The target is a DUF4177 domain-containing protein from Kibdelosporangium.

Target sequence: MTGYEFGMVTWSISRDKGTVNLAGTAERLCRGGVSDIVEVLTGLGHEGWDVAACTTGRDYLIWTMRRQL

Starting antibody Fv, numbered sequentially along each chain: VH: EVQLQQPGPVLVKPGASVRMSCKASGYTYTDYLMNWVKQSHGKSLEWIGIIKFKNGKTKYNQKFKGKATLTVDTSSSTAYMELNSLTSEDSAVYYCTRYPLIYILGEEEVYWGQGTSVTVSS VL: DVVLTQTPLSLPVNIGDQASISCKSTKSLDFLGIGSDLDWYLQKPGQSPQLLIYLASQRASGVPDRFSGSGSGTDFTLKISRVEAEDLGVYYCFQDYIPYTFGSGTKLEIK

All the structures and mutational effects described here come from computation, and none has been measured in the laboratory.

The first mutant combines heavy-chain I102L with light-chain Y97K. In the starting design, our initial reference, heavy-chain Ile102 of CDR-H3 rests against target Arg28 and Cys30, while light-chain Tyr97 of CDR-L3 lies against target Arg15 and Lys17. Predicted binding is about the same, so the reference stays. The leucine keeps the isoleucine's partners, as one might expect of an isomer. The lysine only grazes target Ser14 and Arg15, which suggests that the packing of the tyrosine ring is not essential.

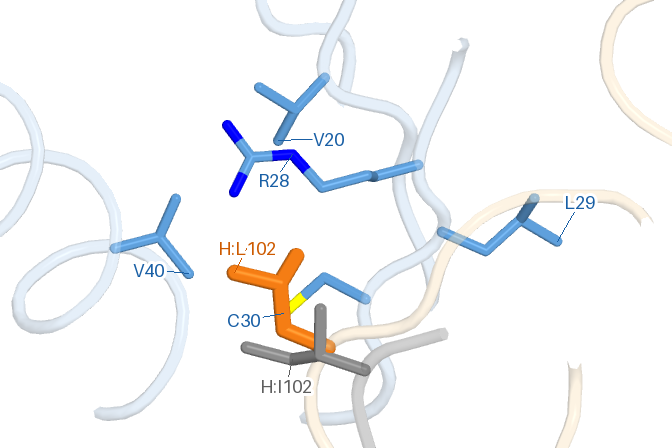
Heavy-chain I102L, with the old side chain in gray, the new one in orange, and target Val20, Arg28, Leu29, Cys30 and Val40 in blue. Throughout, dashed lines are the polar contacts of just the one model drawn; the text counts only contacts that most of the models share.

Next come heavy-chain L33M and light-chain Y97L. Heavy-chain Leu33, in CDR-H1, touches target Arg31, and the tyrosine is again the one beside target Arg15 and Lys17. This pair also leaves predicted binding essentially unchanged and is set aside. Methionine still reaches Arg31, and the new leucine holds on to Arg15 while letting go of Lys17. Both positions seem able to meet an arginine with more than one kind of nonpolar side chain.

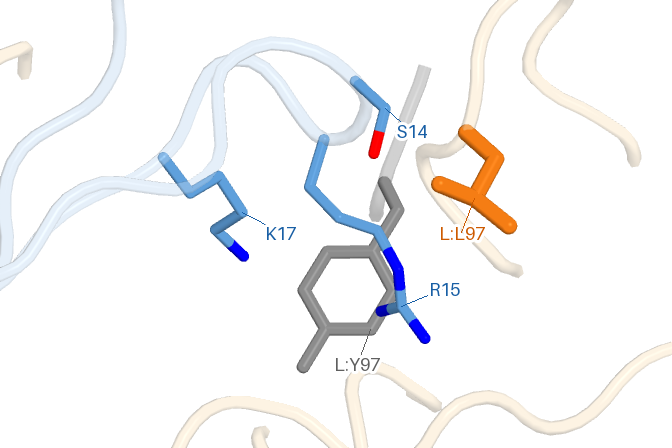
Light-chain Y97L beside target Ser14, Arg15 and Lys17.

Heavy-chain L33W enlarges the same neighbor of target Arg31, and it comes with light-chain F31Q in CDR-L1. Light-chain Phe31 has a broad footprint, covering target Ser12, Arg15, Lys17, Gly18, Thr19 and Tyr60. The mutant is expected to bind about as well as the reference and is not kept. The tryptophan hydrogen-bonds to the backbone of target Arg31 and leans on Gly32 and Asp36, whereas the glutamine engages only Arg15, through packing and a hydrogen bond. A gain at one site may offset a loss at the other, or both may matter little.

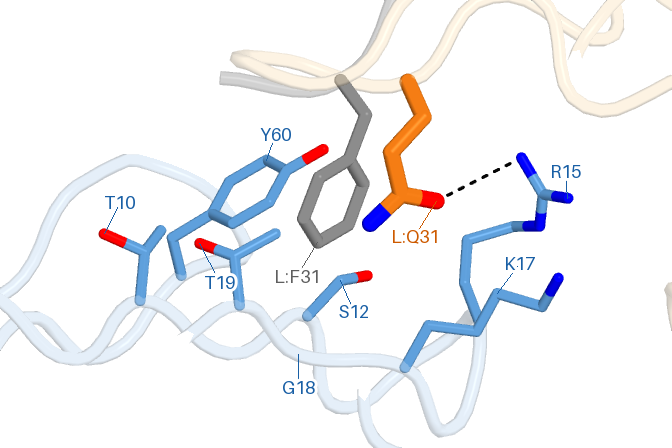
Light-chain F31Q among target Thr10, Ser12, Arg15, Lys17, Gly18, Thr19 and Tyr60.

Light-chain Y97F and I98P alter adjacent CDR-L3 residues, the tyrosine on target Arg15 and Lys17 and the isoleucine on target Asp16. Together they are predicted to boost binding, and this mutant becomes the reference. Phenylalanine stays against Arg15, and proline against Asp16. The new interactions appear in CDR-L1, where the backbones of light-chain Ser28 and Leu29 now hydrogen-bond to target Arg15 and light-chain Asp37 forms a salt bridge with it. Removing the hydroxyl and stiffening the loop may help that arginine settle among polar partners, though the two effects cannot be separated.

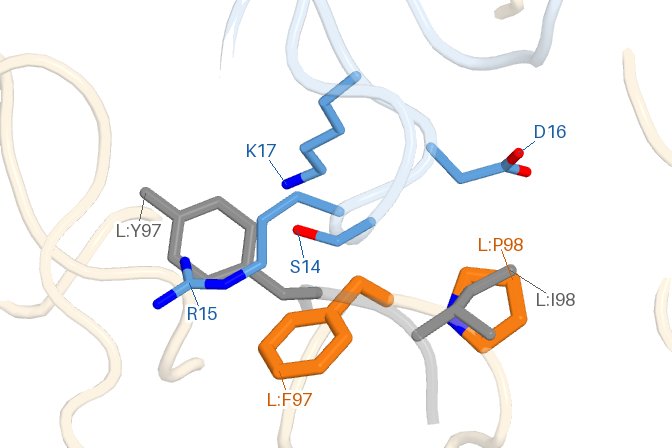
Light-chain Y97F and I98P with target Ser14, Arg15, Asp16 and Lys17.

On this background, heavy-chain L105G is paired with light-chain P98H. Heavy-chain Leu105 of CDR-H3 makes a hydrophobic contact with target Leu29, and the recently installed proline meets target Asp16. The result is expected to be a much weaker binder and is dropped. Glycine makes a backbone hydrogen bond with target Glu27 but has no side chain to cover Leu29. Histidine still touches Asp16, yet light-chain Asp37 loses its salt bridge to target Arg15, and light-chain Asp96 its backbone hydrogen bond to target Lys17. Lost hydrophobic packing and looser loops could both contribute.

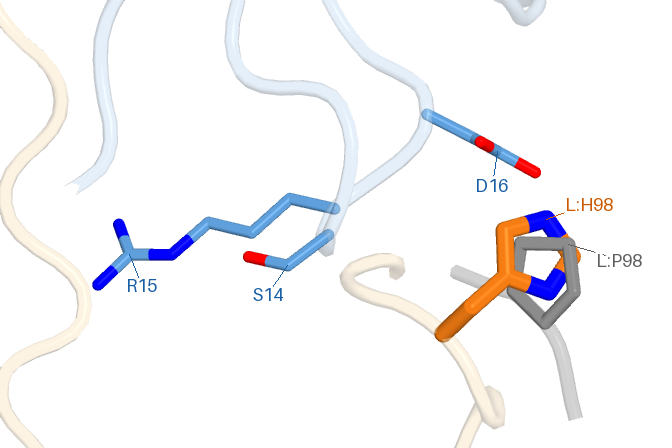
Light-chain P98H next to target Ser14, Arg15 and Asp16.

Another mutant carries heavy-chain L105P with light-chain F31N and D96N. In the reference, the leucine covers target Leu29, the phenylalanine lies on target Arg15 and Lys17, and the CDR-L3 aspartate forms salt bridges with target Lys17 and Arg31. These mutations are predicted to diminish binding, so none is retained. Proline preserves the Leu29 contact, while light-chain Asn31 touches only Arg15. Light-chain Asn96 keeps a backbone hydrogen bond to Lys17 but forfeits both salt bridges. Removing a negative charge between two basic residues is a plausible cause, although it is not tested alone.

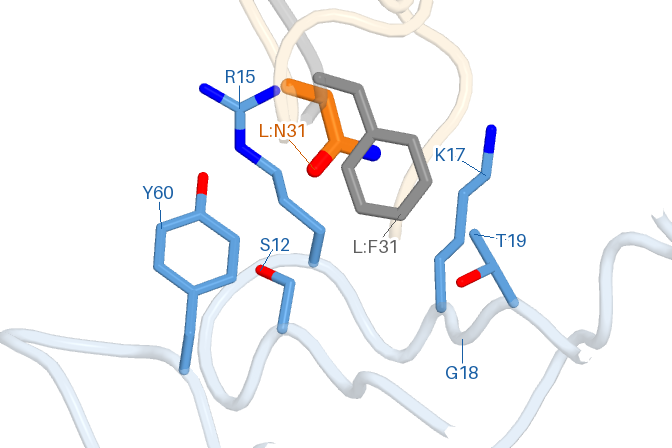
Light-chain F31N with target Ser12, Arg15, Lys17, Gly18, Thr19 and Tyr60.

Heavy-chain L33F and L105I replace the leucines that touch target Arg31 and Leu29, respectively. The mutant is expected to be a stronger binder and takes over as the reference. Heavy-chain Phe33 spans target Arg31 and Asp36. Heavy-chain Ile105 retains target Leu29 and adds both packing and a backbone hydrogen bond with Glu27. Elsewhere, heavy-chain Lys52 gains a salt bridge to target Glu39. Each new side chain stays hydrophobic while extending its contact, so either or both may account for the gain.

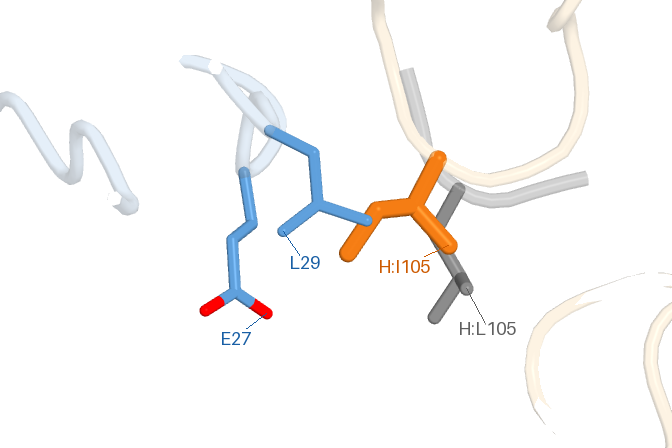
Heavy-chain L105I alongside target Glu27 and Leu29.

The following pair is heavy-chain P100L and light-chain I34L. The CDR-H3 proline only brushes target Arg31, and the CDR-L1 isoleucine sits against target Leu29. Binding is predicted to diminish, and the reference holds. Heavy-chain Leu100 makes a backbone hydrogen bond to Arg31, while light-chain Leu34 leaves Leu29 for target Glu27. Trading a hydrophobic partner for a charged one may be unfavorable, and the proline may also help shape CDR-H3 despite its slight contact.

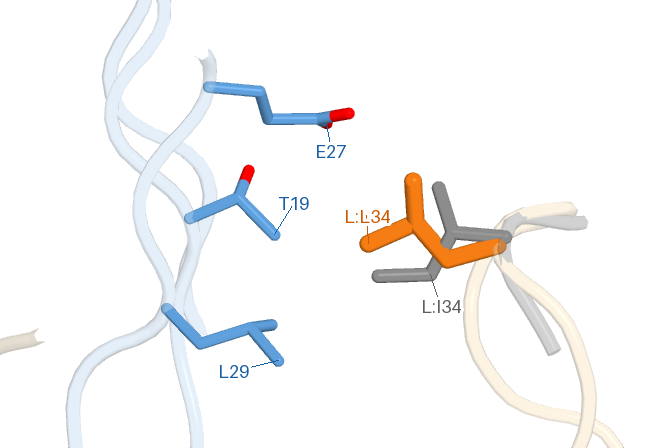
Light-chain I34L near target Thr19, Glu27 and Leu29.

Heavy-chain Y99T and L101A shrink two CDR-H3 side chains. The tyrosine flanks target Arg31, and the leucine pairs its backbone with that arginine while its side chain meets the target helix at Asp36, Glu39 and Val40. No appreciable change in binding is predicted, and the mutations are not carried forward. Threonine still touches Arg31, and alanine keeps the backbone hydrogen bond but no longer reaches the helix. A ring at heavy-chain position 99 thus appears dispensable. The contacts do not clearly explain why losing the helix packing costs so little.

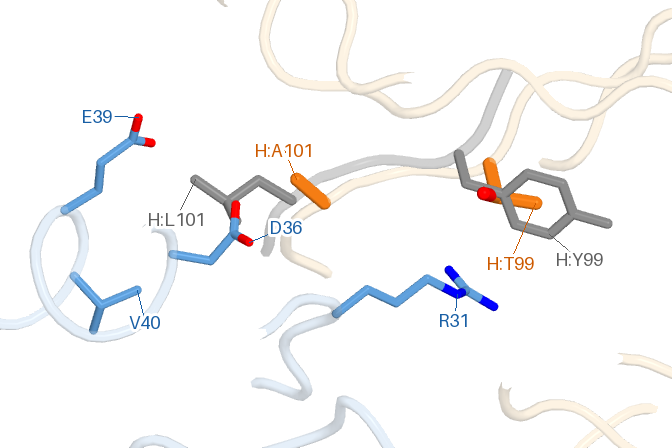
Heavy-chain L101A and Y99T with target Arg31, Asp36, Glu39 and Val40.

In CDR-L1, light-chain L29V is combined with light-chain D37N. The leucine's backbone hydrogen-bonds to target Arg15, and the aspartate forms salt bridges with target Arg15 and Lys17. Predicted binding stays level, leaving the reference in place. Valine makes only glancing contact with Arg15, and asparagine offers a hydrogen bond to Lys17 instead of the salt bridges. A neutral polar group apparently suffices here, perhaps because light-chain Asp96 still supplies a countercharge for the lysine.

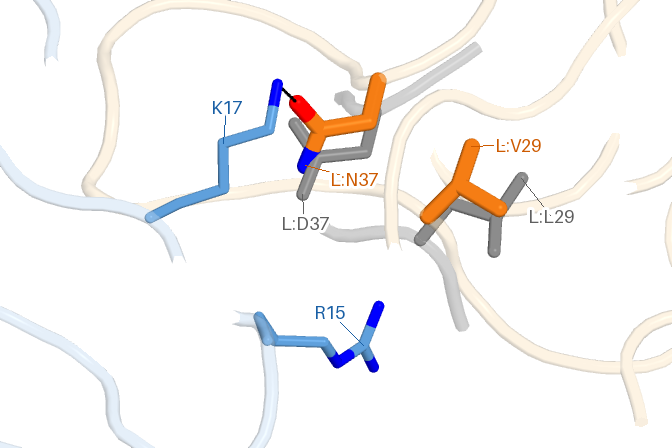
Light-chain D37N and L29V beside target Arg15 and Lys17.

Heavy-chain D31Y and P100I are then tried with light-chain D30N. Heavy-chain Asp31, in CDR-H1, sits close to the like charge of target Glu39, the proline skims target Arg31, and light-chain Asp30 of CDR-L1 hydrogen-bonds to target Arg15 through its backbone. A weaker binder is expected, and the set is discarded. Tyrosine lies against target Asp36 and Glu39 and hydrogen-bonds to the former, while the other two positions keep their contacts. However, heavy-chain Lys52 loses its salt bridge to Glu39. That loss, or once again the removal of the proline, may outweigh any relief of charge repulsion.

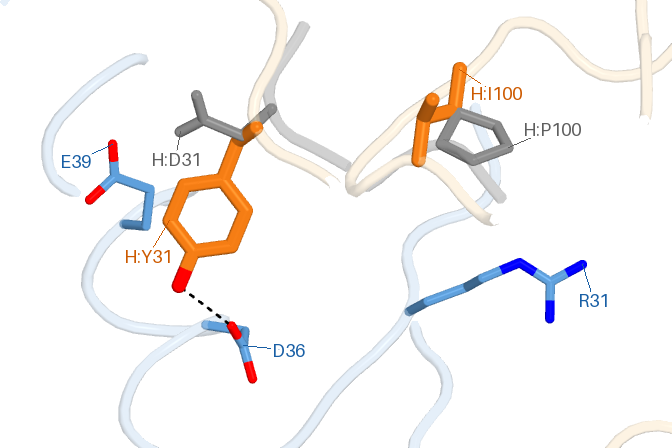
Heavy-chain D31Y and P100I with target Arg31, Asp36 and Glu39.

The next mutant has heavy-chain M34I, Y99V and L101F. The CDR-H1 methionine has no persistent contact with the target, the tyrosine borders target Arg31, and the leucine faces target Asp36, Glu39 and Val40. This combination is predicted to boost binding and becomes the reference. Isoleucine likewise makes no lasting contact, and valine maintains the one with Arg31. Phenylalanine preserves the backbone hydrogen bond and the helix contacts while also packing against Arg31. Its ring may fill the space between strand and helix more fully, though the valine or an indirect effect of the isoleucine could share the credit.

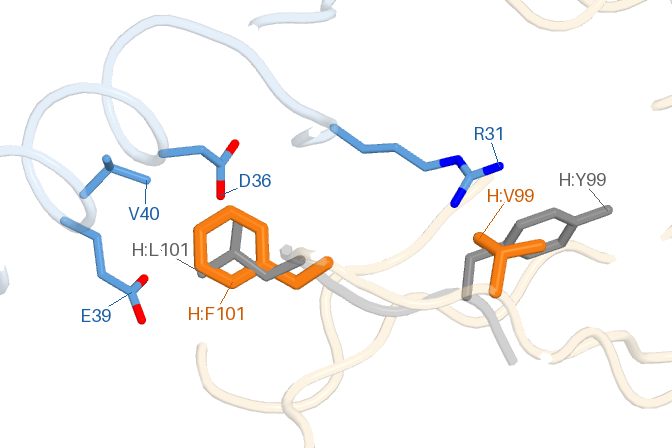
Heavy-chain L101F and Y99V facing target Arg31, Asp36, Glu39 and Val40.

Heavy-chain F33Y and V99S introduce hydroxyls at two positions that both press against target Arg31. The pair is predicted to diminish binding and is not adopted. Tyrosine keeps its packing and adds hydrogen bonds to target Asp36 and the Arg31 backbone. Serine scarcely reaches the arginine, and heavy-chain Phe101 loses contact with target Val40. The new hydrogen bonds may not repay the lost packing and the cost of taking polar groups out of water.

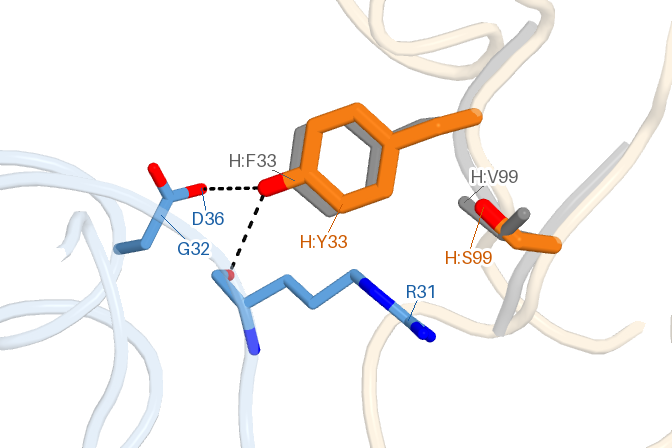
Heavy-chain F33Y and V99S around target Arg31, Gly32 and Asp36.

Heavy-chain F101W comes with light-chain L29N. The phenylalanine contacts target Arg31, Asp36, Glu39 and Val40, and the leucine provides a backbone hydrogen bond to target Arg15. This mutant is expected to be a weaker binder, so the reference stands. Tryptophan adds a hydrogen bond to the Arg31 backbone but packs only against Glu39 and Val40, and asparagine loses the bond to Arg15. Valine at light-chain position 29 loses that bond too without evident penalty, so the likelier causes are a poorer fit of the bulky indole or a polar side chain unsettling CDR-L1.

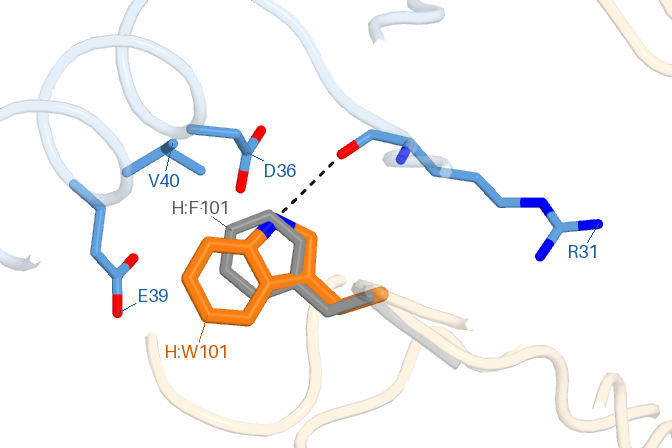
Heavy-chain F101W with target Arg31, Asp36, Glu39 and Val40.

Heavy-chain D31N and light-chain I34V change the aspartate near target Glu39 and the isoleucine on target Leu29. Binding is predicted to be much the same, and neither mutation is kept. Asparagine replaces the like-charge pairing with a hydrogen bond to Glu39, and valine remains on Leu29. The repulsion may therefore be mild, unless its relief is masked by the smaller valine.

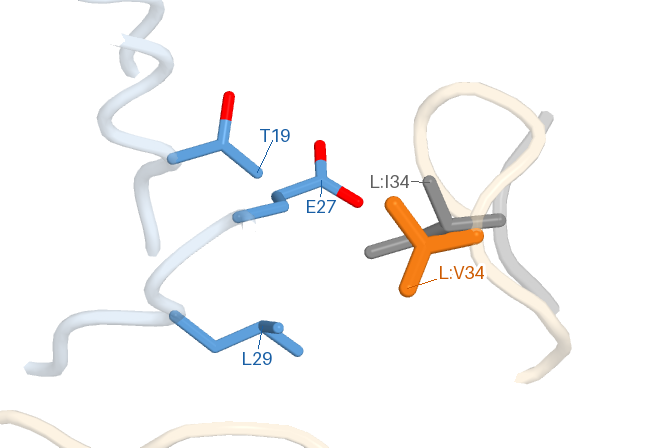
Light-chain I34V near target Thr19, Glu27 and Leu29.

The best design overall is thus the reference established by heavy-chain M34I, Y99V and L101F, which also carries heavy-chain L33F and L105I and light-chain Y97F and I98P. It is expected to be a much stronger binder than the starting antibody, and its interface is modelled with confidence.

Final sequence: VH: EVQLQQPGPVLVKPGASVRMSCKASGYTYTDYFINWVKQSHGKSLEWIGIIKFKNGKTKYNQKFKGKATLTVDTSSSTAYMELNSLTSEDSAVYYCTRVPFIYIIGEEEVYWGQGTSVTVSS VL: DVVLTQTPLSLPVNIGDQASISCKSTKSLDFLGIGSDLDWYLQKPGQSPQLLIYLASQRASGVPDRFSGSGSGTDFTLKISRVEAEDLGVYYCFQDFPPYTFGSGTKLEIK

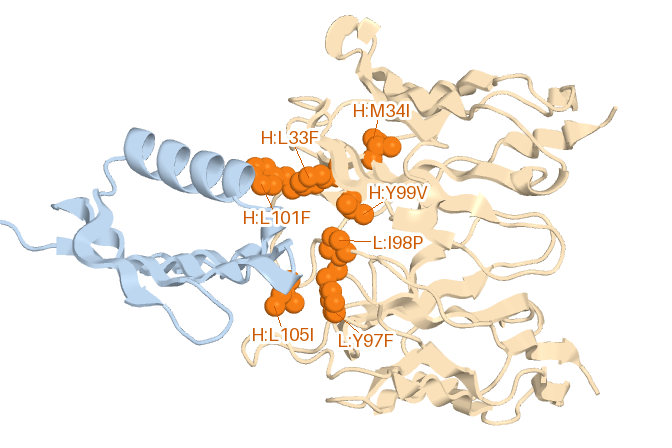
The whole final complex, with the target in pale blue, the binder in pale orange, and the side chains that differ from the start as orange spheres.

Taken together, the predictions favor a binder that pairs its CDR-H3 backbone with the target strand at Leu29 and Arg31, using heavy-chain residues 103 and 101, and surrounds those target side chains with nonpolar groups. Around target Arg31, the favored combination is phenylalanine at heavy-chain positions 33 and 101, valine at 99 and proline at 100, with heavy-chain Glu108 and light-chain Asp96 balancing the charge. Target Leu29 is best covered by aliphatic residues, with isoleucine at heavy-chain position 105 and isoleucine or valine at light-chain position 34.

At target Arg15, Asp16 and Lys17, the models favor light-chain Phe97 and Pro98 together with backbone hydrogen bonds from CDR-L1, while light-chain position 37 can be acidic or neutral and polar. Lysines of heavy-chain CDR-H2 complement target Asp16, Asp36 and Glu39, although they are never mutated here.

Because every mutation arrives in company, the cautions are provisional. The predictions argue against replacing heavy-chain Pro100 or light-chain Pro98, neutralizing light-chain Asp96, uncovering target Leu29, or placing serine at heavy-chain position 99 or tryptophan at 101. They also give little reason to add a hydrogen bond at the expense of close packing.